# Side-chain swaps in a minibinder against a DUF4783 domain-containing protein

The target was a DUF4783 domain-containing protein from Bacteroidota.

Target sequence: MDFMKHWILSICFIIAGFANANAQTETDMVVRALKTANPDLITTYLDDYVDMKLLDKDEVKNMSKNQAAMALKLFYSDNNIKGFEKVSDGGKGNLVYILGKLTTSGKSYSITVQLKQKNGTLYIITMRIS

Starting binder sequence: SDEDRERERRRLIRKLERLLRQLEREGRLSPRIERQLEQVVREVKGVEGADIIVLTYIVQNFEIILATDDPDRIDLTVEAAEKALPILIARAAQ

This is the structural model for those sequences.
């Protein structure tokens, strides 16, 4: 609501997080998949169409699931992605975000994932890696 | 110098915080806010030696806002940026 100051984001986040226990369980499953650094598992969460931005490449909107899965698998292999560390997650309505870091040999990339809940299951609709 | 880089980083973070508050207050992406966000994104991409991790998350989220007309995605993205910013600043200070 308009009366809340943005500095009280943690309080709003906590309240929103308690509003949907099923959504948090699904979010935790996606976070665990990201932590495996296994793109075969991660790509099972892709929606039919995904917006994807991988480093310096131009953003591709409405990338098909098969194209997005292939691009992500190549990205993980080409960059030797070894892990994931979550920074924050949260949700509003049927949308969820996950912010975190992908780790490689001595380097990390920032990753933002947005997901949409459909029939109780979360699907990745956006992935941005920088 | 390290002091100059830190000063520029903090200036950019304050700019981004003001734009996030403005976006939340207005509830939509006005053309004025859009132009200001585009300018800040360009400034962040040109900064060397800043705490790139903090600014990178902010840039990623603002690029999502600039790329969509869906108010629900905008609301989610603003919330993500506002909740994550204090966490990222605290981690950078450690």
């Amino acid at each position: 609501m308009d009366f809340m100051k943005h500095w009280i984001l943690s309080i709003c986040f906590i309240i929103a997080g308690f509003a949907n226990a099923n959504a948090q369980t699904e979010t935790d499953m996606v976070v665990r998949a990201l932590k495996t650094a296994n793109p075969d598992l991660i790509t099972t969460y892709l929606d039919d169409y995904v917006d994807m931005k991988l480093l310096d490449k131009d953003e591709v909107k409405n990338m098909s699931k098969n194209q997005a899965a292939m691009a992500l698998k190549l990205f993980y292999s080409d960059n030797n992605i070894k892990g994931f560390e979550k920074v924050s997650d949260g949700g509003k309505g049927n949308l969820v975000y996950i912010l975190g870091k992908l780790t490689t040999s001595g380097k990390s990339y920032s990753i933002t994932v947005q997901l949409k809940q459909k029939n109780g299951t979360l699907y990745i609709i956006t992935m941005r890696i920088s | 110098s390290d002091e100059d880089r830190e000063r520029e980083r903090r200036r950019l973070i304050r700019k981004l915080e003001r734009l996030l508050r403005q976006l939340e207050r207005e509830g939509r992406l006005s053309p004025r806010i859009e132009r200001q966000l585009e300018q800040v994104v360009r400034e962040v991409k040109g900064v060397e030696g800043a705490d790139i991790i903090v600014l990178t998350y902010i840039v990623q989220n603002f690029e999502i806002i600039l790329a969509t007309d869906d108010p629900d995605r905008i609301d989610l993205t603003v919330e993500a940026a506002e909740k994550a910013l204090p966490i990222l600043i605290a981690r950078a200070a450690q």

None of these binders was made or assayed; all structures and binding effects are computed predictions.

1. The first swap, p.Thr77Asp in binder helix 4, was computed to be unfavorable. Neither the starting design nor this variant could be placed reliably on the target, so no particular contact explained the cost of adding a negative charge. The starting design remained the current lead.

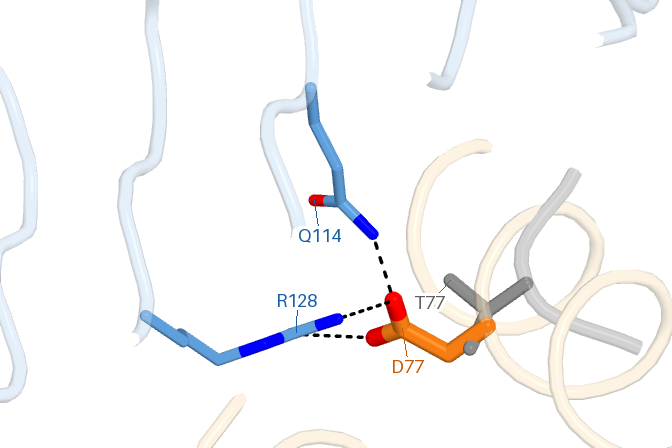
The p.Thr77Asp swap, with the old side chain in gray, the new one in orange, and target Gln114 and Arg128 in blue. Throughout, dashed lines are the polar contacts of just the one model drawn; the discussion ignores those that don't recur across predictions.

2. With p.Asn61Val, in helix 3, the binder was predicted to bind more weakly. A polar amide gave way to a small, branched hydrophobic group, but the binding geometry stayed uncertain and offered no explanation. The swap was dropped.

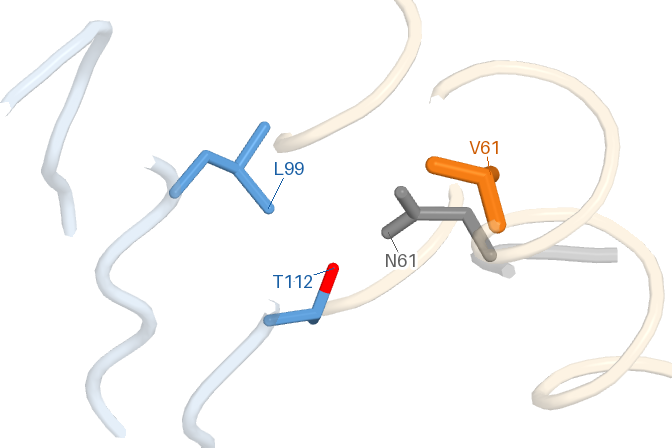
The p.Asn61Val swap with target Leu99 and Thr112.

3. Back in helix 4, p.Thr77Arg was predicted to destabilize the complex. Charges of both signs had now fared worse than threonine, suggesting that this position suited a small, neutral residue. With no trustworthy placement of the binder that inference was tentative, and the threonine stayed.

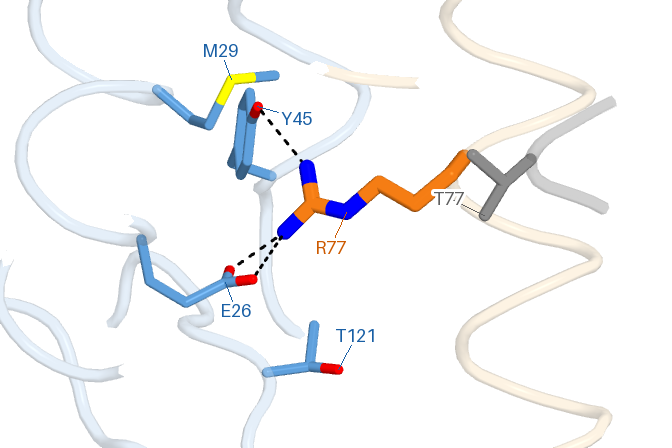
The p.Thr77Arg swap, with the old binder overlaid on the new pose, and target Glu26, Met29, Tyr45 and Thr121.

4. The variant carrying p.Leu76Asn, also in helix 4, was predicted to bind more weakly and was set aside. Asparagine offers less nonpolar surface than leucine and is a poorer helix former. Either could have mattered, but the docking was again too uncertain to tell.

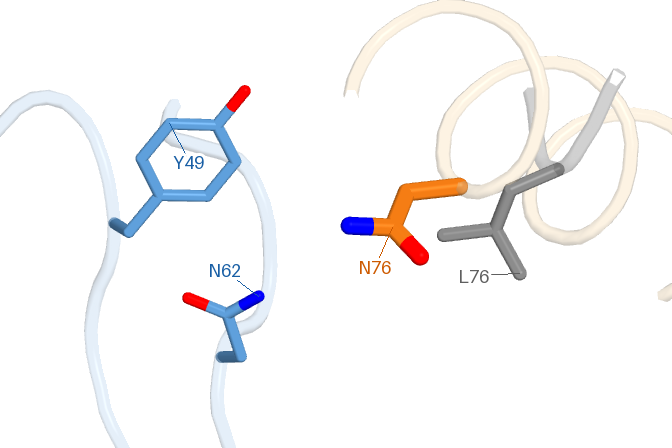
The p.Leu76Asn swap, with the old binder superimposed on the new pose, and target Tyr49 and Asn62.

5. With p.Asn61Leu, in helix 3, the modelled interface improved. The binder now took up a credible position against the target's β-strands, where its Leu61 just grazed target Leu99 and Thr112. Since valine had been unfavorable here, hydrophobicity alone seemed insufficient; leucine's longer reach or greater helix propensity may have helped to seat the helix. Such light contacts hardly accounted for the whole effect. This variant became the current lead.

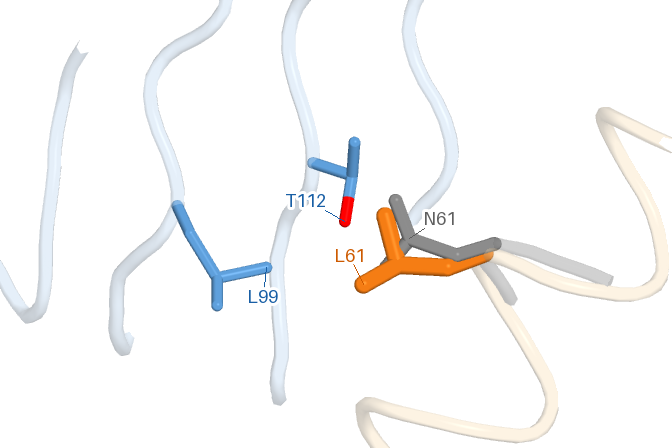
The p.Asn61Leu swap with target Leu99 and Thr112.

6. The helix 4 swap p.Asp75Leu left predicted binding essentially unchanged. Aspartate and leucine both rested against target Lys92. The aspartate had formed no salt bridge with it, so there was probably little to lose by removing the charge, and the leucine found no additional partner. The current lead kept Asp75.

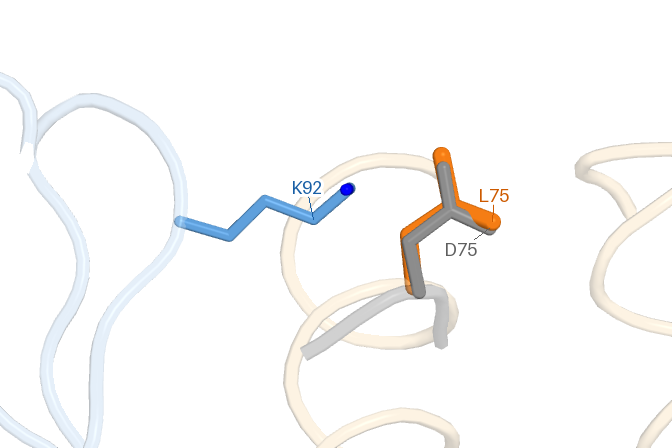
The p.Asp75Leu swap with target Lys92.

7. In helix 3, p.Ala67Asp was computed to be neutral. Binder residue 67 hydrogen-bonded to target Lys61 through its own backbone, an interaction available with either side chain. The new carboxylate lay near the similarly charged target Glu59, though without an evident net penalty. Alanine was retained.

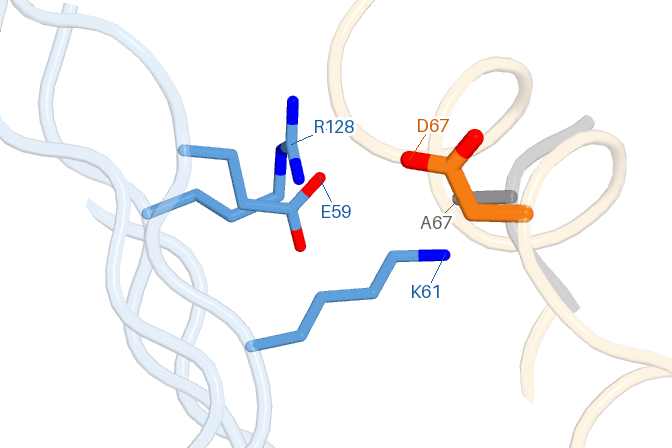
The p.Ala67Asp swap with target Glu59, Lys61 and Arg128.

8. The p.Leu61Phe variant was predicted to bind about as tightly as the current lead. The ring made fuller contact with target Leu99 but no longer brushed Thr112. Nearby, binder Thr56 reached target Ser130, and binder Ile64 shifted from target Gln114 to Thr112. Against that, binder Arg73 lost its hydrogen bond to target Gln114, and binder Arg91 left target Val87. The extra bulk appeared to redistribute contacts with no net benefit, and leucine stayed.

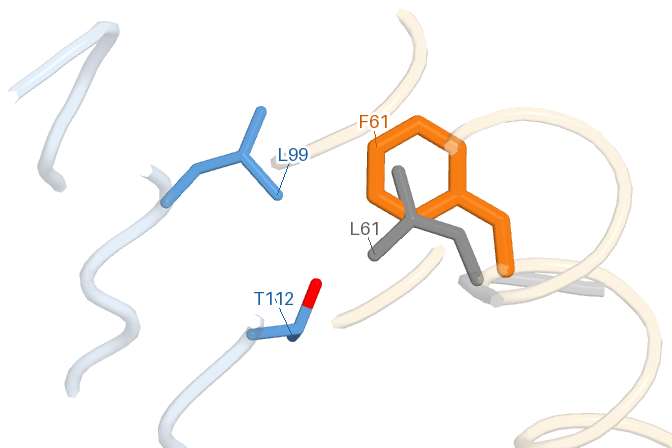
The p.Leu61Phe swap with target Leu99 and Thr112.

9. With p.Ala80Leu, in helix 4, the modelled interface deteriorated. The alanine had sat against target Tyr97, whereas the leucine variant could no longer be docked with confidence. A methyl group lets a helix approach an aromatic ring closely, and the larger side chain probably did not fit that space. The swap was not kept.

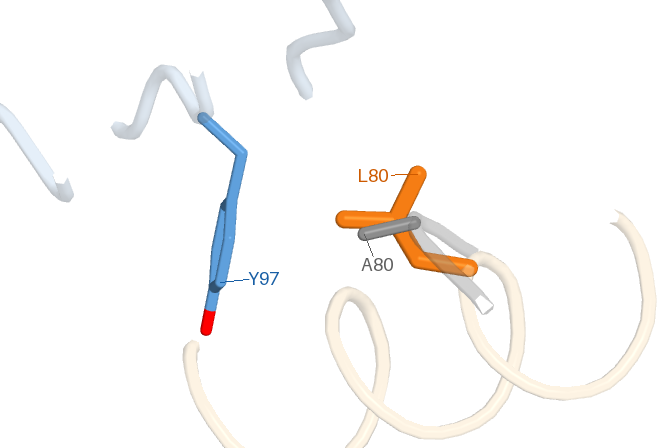
The p.Ala80Leu swap with target Tyr97.

10. One turn along the same helix, p.Lys83Met was computed to be unfavorable. The lysine had made only glancing contact with target Ser88 and Tyr97, yet with methionine the binder's placement became uncertain. A charged tip may have suited this peripheral site, but the contacts did not explain the loss. The current lead was unchanged.

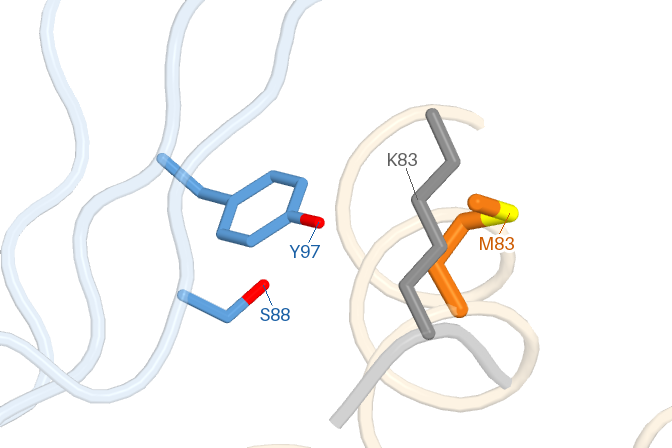
The p.Lys83Met swap with target Ser88 and Tyr97.

11. The helix 3 swap p.Gln60His made no appreciable difference to predicted binding. Glutamine had hydrogen-bonded to the backbone of target Ser110 and Arg128 and to the side chains of Thr112 and Ser130. Histidine kept the side-chain bonds and lay against a broader patch, now including target Ile111 and Ile129, but gave up the backbone bonds. Binder Thr56 and Tyr57 gained contact with target Ser110 and Val87, respectively, while binder Arg91 lost its salt bridge to target Glu85. Added packing seemed to offset the lost polar interactions, and glutamine was retained.

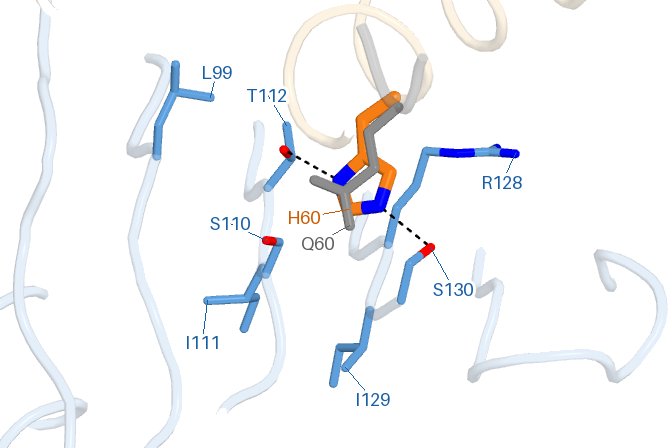
The p.Gln60His swap with target Ser110, Ile111, Thr112, Arg128, Ile129 and Ser130.

12. The variant carrying p.Glu79Phe, in helix 4, was predicted to bind much more tightly. Glutamate had only skimmed target Gly91, Lys92 and Tyr97, whereas phenylalanine settled against Tyr97. Replacing a poorly engaged charge with an aromatic ring plausibly buried the tyrosine's surface at little desolvation cost. The effect extended to helix 3, where binder Ile53 now met target Lys101 and Ser108 and hydrogen-bonded through its backbone to target Ser110. These gains apparently outweighed the loss of contacts from binder Asp75 to target Lys92 and binder Leu88 to target Val87, and of the salt bridge from binder Arg91 to target Glu85. The variant became the current lead.

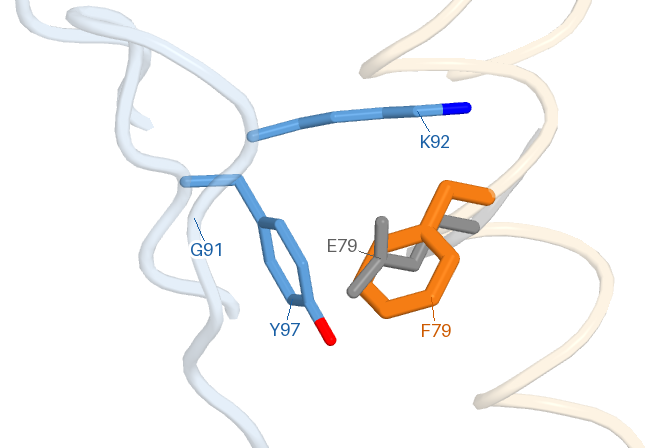
The p.Glu79Phe swap with target Gly91, Lys92 and Tyr97.

13. In helix 3, p.Tyr57Asn was predicted to stabilize the complex greatly. Tyrosine had leaned on target Val87 and Leu99. Asparagine kept the Leu99 contact and added hydrogen bonds to the backbone of target Gly100 and Ile111. Its short amide, both donor and acceptor, probably satisfied main-chain groups that the bulky ring could not. Binder Val54 took over the contact with target Val87, while binder Gln60 gained a hydrogen bond to the backbone of target Thr112 and lost its packing against Ser130. The swap was carried into the current lead.

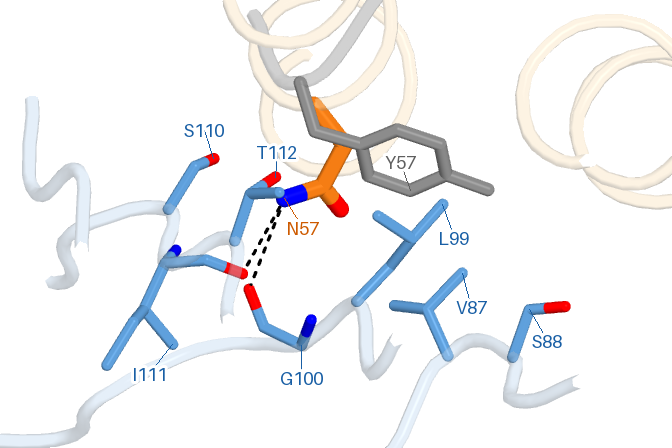
The p.Tyr57Asn swap with target Val87, Leu99, Gly100, Ile111 and Thr112.

14. With p.Ile64Gln, further along helix 3, the modelled interface neither improved nor deteriorated. Isoleucine had nestled among target Gln114, Thr126 and Arg128. Glutamine held on to Arg128 alone and made a hydrogen bond to target Thr112, but binder Gln60 lost its own bonds to that threonine while regaining packing against target Ser130. The binder's neighboring glutamines seemed to compete for the same partner, and the swap was not adopted.

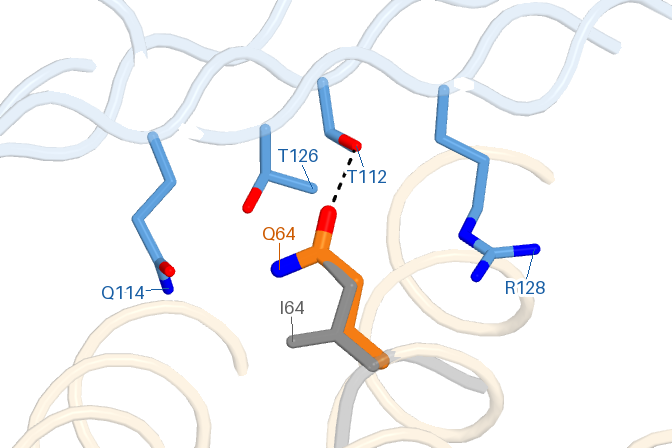
The p.Ile64Gln swap with target Thr112, Gln114, Thr126 and Arg128.

15. The helix 3 variant p.Val54Ala matched the current lead in predicted binding. Valine had lain against target Val87, which alanine scarcely reached, so this hydrophobic contact probably contributed little. The current lead kept its valine.

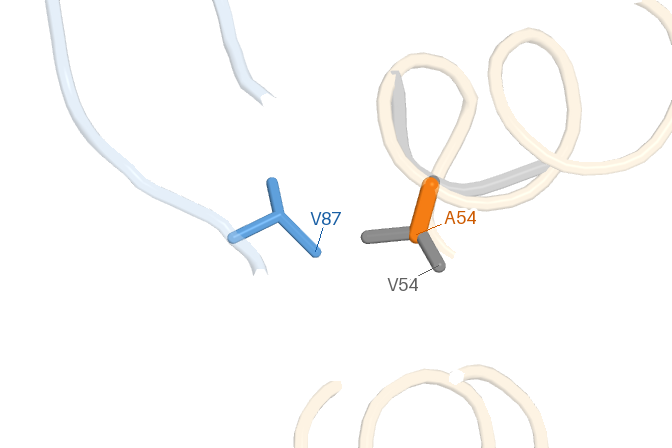
The p.Val54Ala swap with target Val87.

16. The p.Ile64Glu swap was computed to be neither favorable nor unfavorable. Glutamate retained the contact with target Gln114 but lost those with Thr126 and Arg128, forming no salt bridge to the arginine despite their opposite charges. Binder Gln60 gained packing against target Ser130 and lost its bond to the backbone of target Thr112. With glutamine also tolerated, binder position 64 looked permissive, and isoleucine stayed.

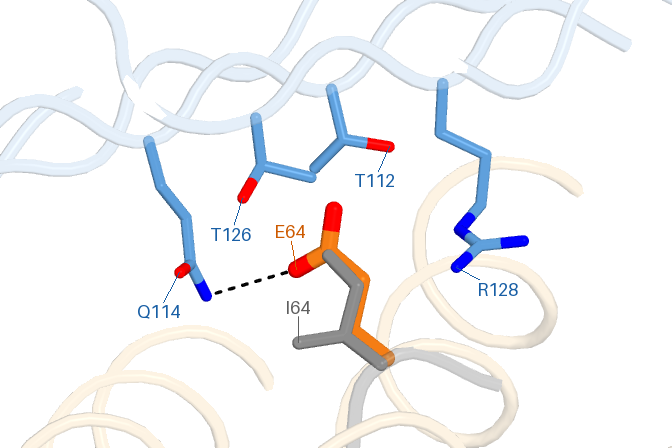
The p.Ile64Glu swap with target Thr112, Gln114, Thr126 and Arg128.

17. With p.Thr56Gln, in helix 3, the predicted stability of the complex held steady. Both side chains lay against target Ser110 and Ser130. The longer amide made no hydrogen bond to either hydroxyl, which may be why it added nothing, and the swap was not carried forward.

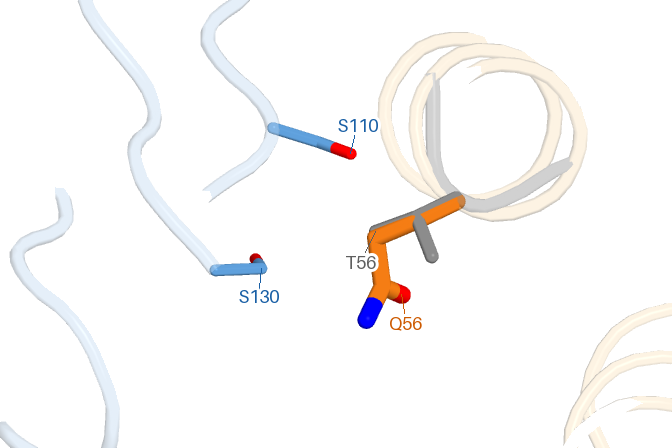
The p.Thr56Gln swap with target Ser110 and Ser130.

The best design overall carried p.Tyr57Asn + p.Asn61Leu + p.Glu79Phe. It was predicted to bind much more tightly than the starting design, and its interface was modelled with confidence.

Final binder sequence: SDEDRERERRRLIRKLERLLRQLEREGRLSPRIERQLEQVVREVKGVEGADIIVLTNIVQLFEIILATDDPDRIDLTVFAAEKALPILIARAAQ

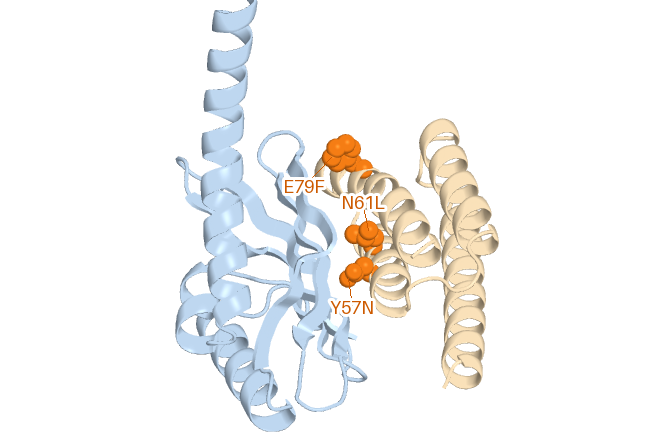
The whole final complex, with the target in pale blue, the binder in pale orange, and the side chains that differ from the start as orange spheres.

The predictions favored a binder that laid helices 3 and 4 against the target's strands, each with its own chemistry. On helix 3, they favored amides able to reach the target's main chain: binder Asn57 bonded to target Gly100 and Ile111, and binder Gln60 to target Ser110, Thr112 and Arg128, although histidine had served about equally at position 60. Beside these, binder position 61 suited a sizable hydrophobic residue, leucine or phenylalanine, facing target Leu99.

On helix 4, the predictions favored nonpolar cover for target Tyr97, with an aromatic ring at binder position 79, leucine at 76 and a small alanine at 80. The binder's neutral Thr77 hydrogen-bonded to target Gln114 in the final model. Salt bridges from binder Glu63 to target Arg128 and binder Arg73 to target Asp51 also appeared, though no swap probed them.

The changes to avoid in the binder, according to the predictions, were bulk at 80, a return to tyrosine at 57 or glutamate at 79, and methionine at 83. Valine at 61, asparagine at 76 and either charge at 77 were also disfavored, albeit in poorly defined complexes. The swaps tried at binder positions 54, 56, 64, 67 and 75 made little predicted difference.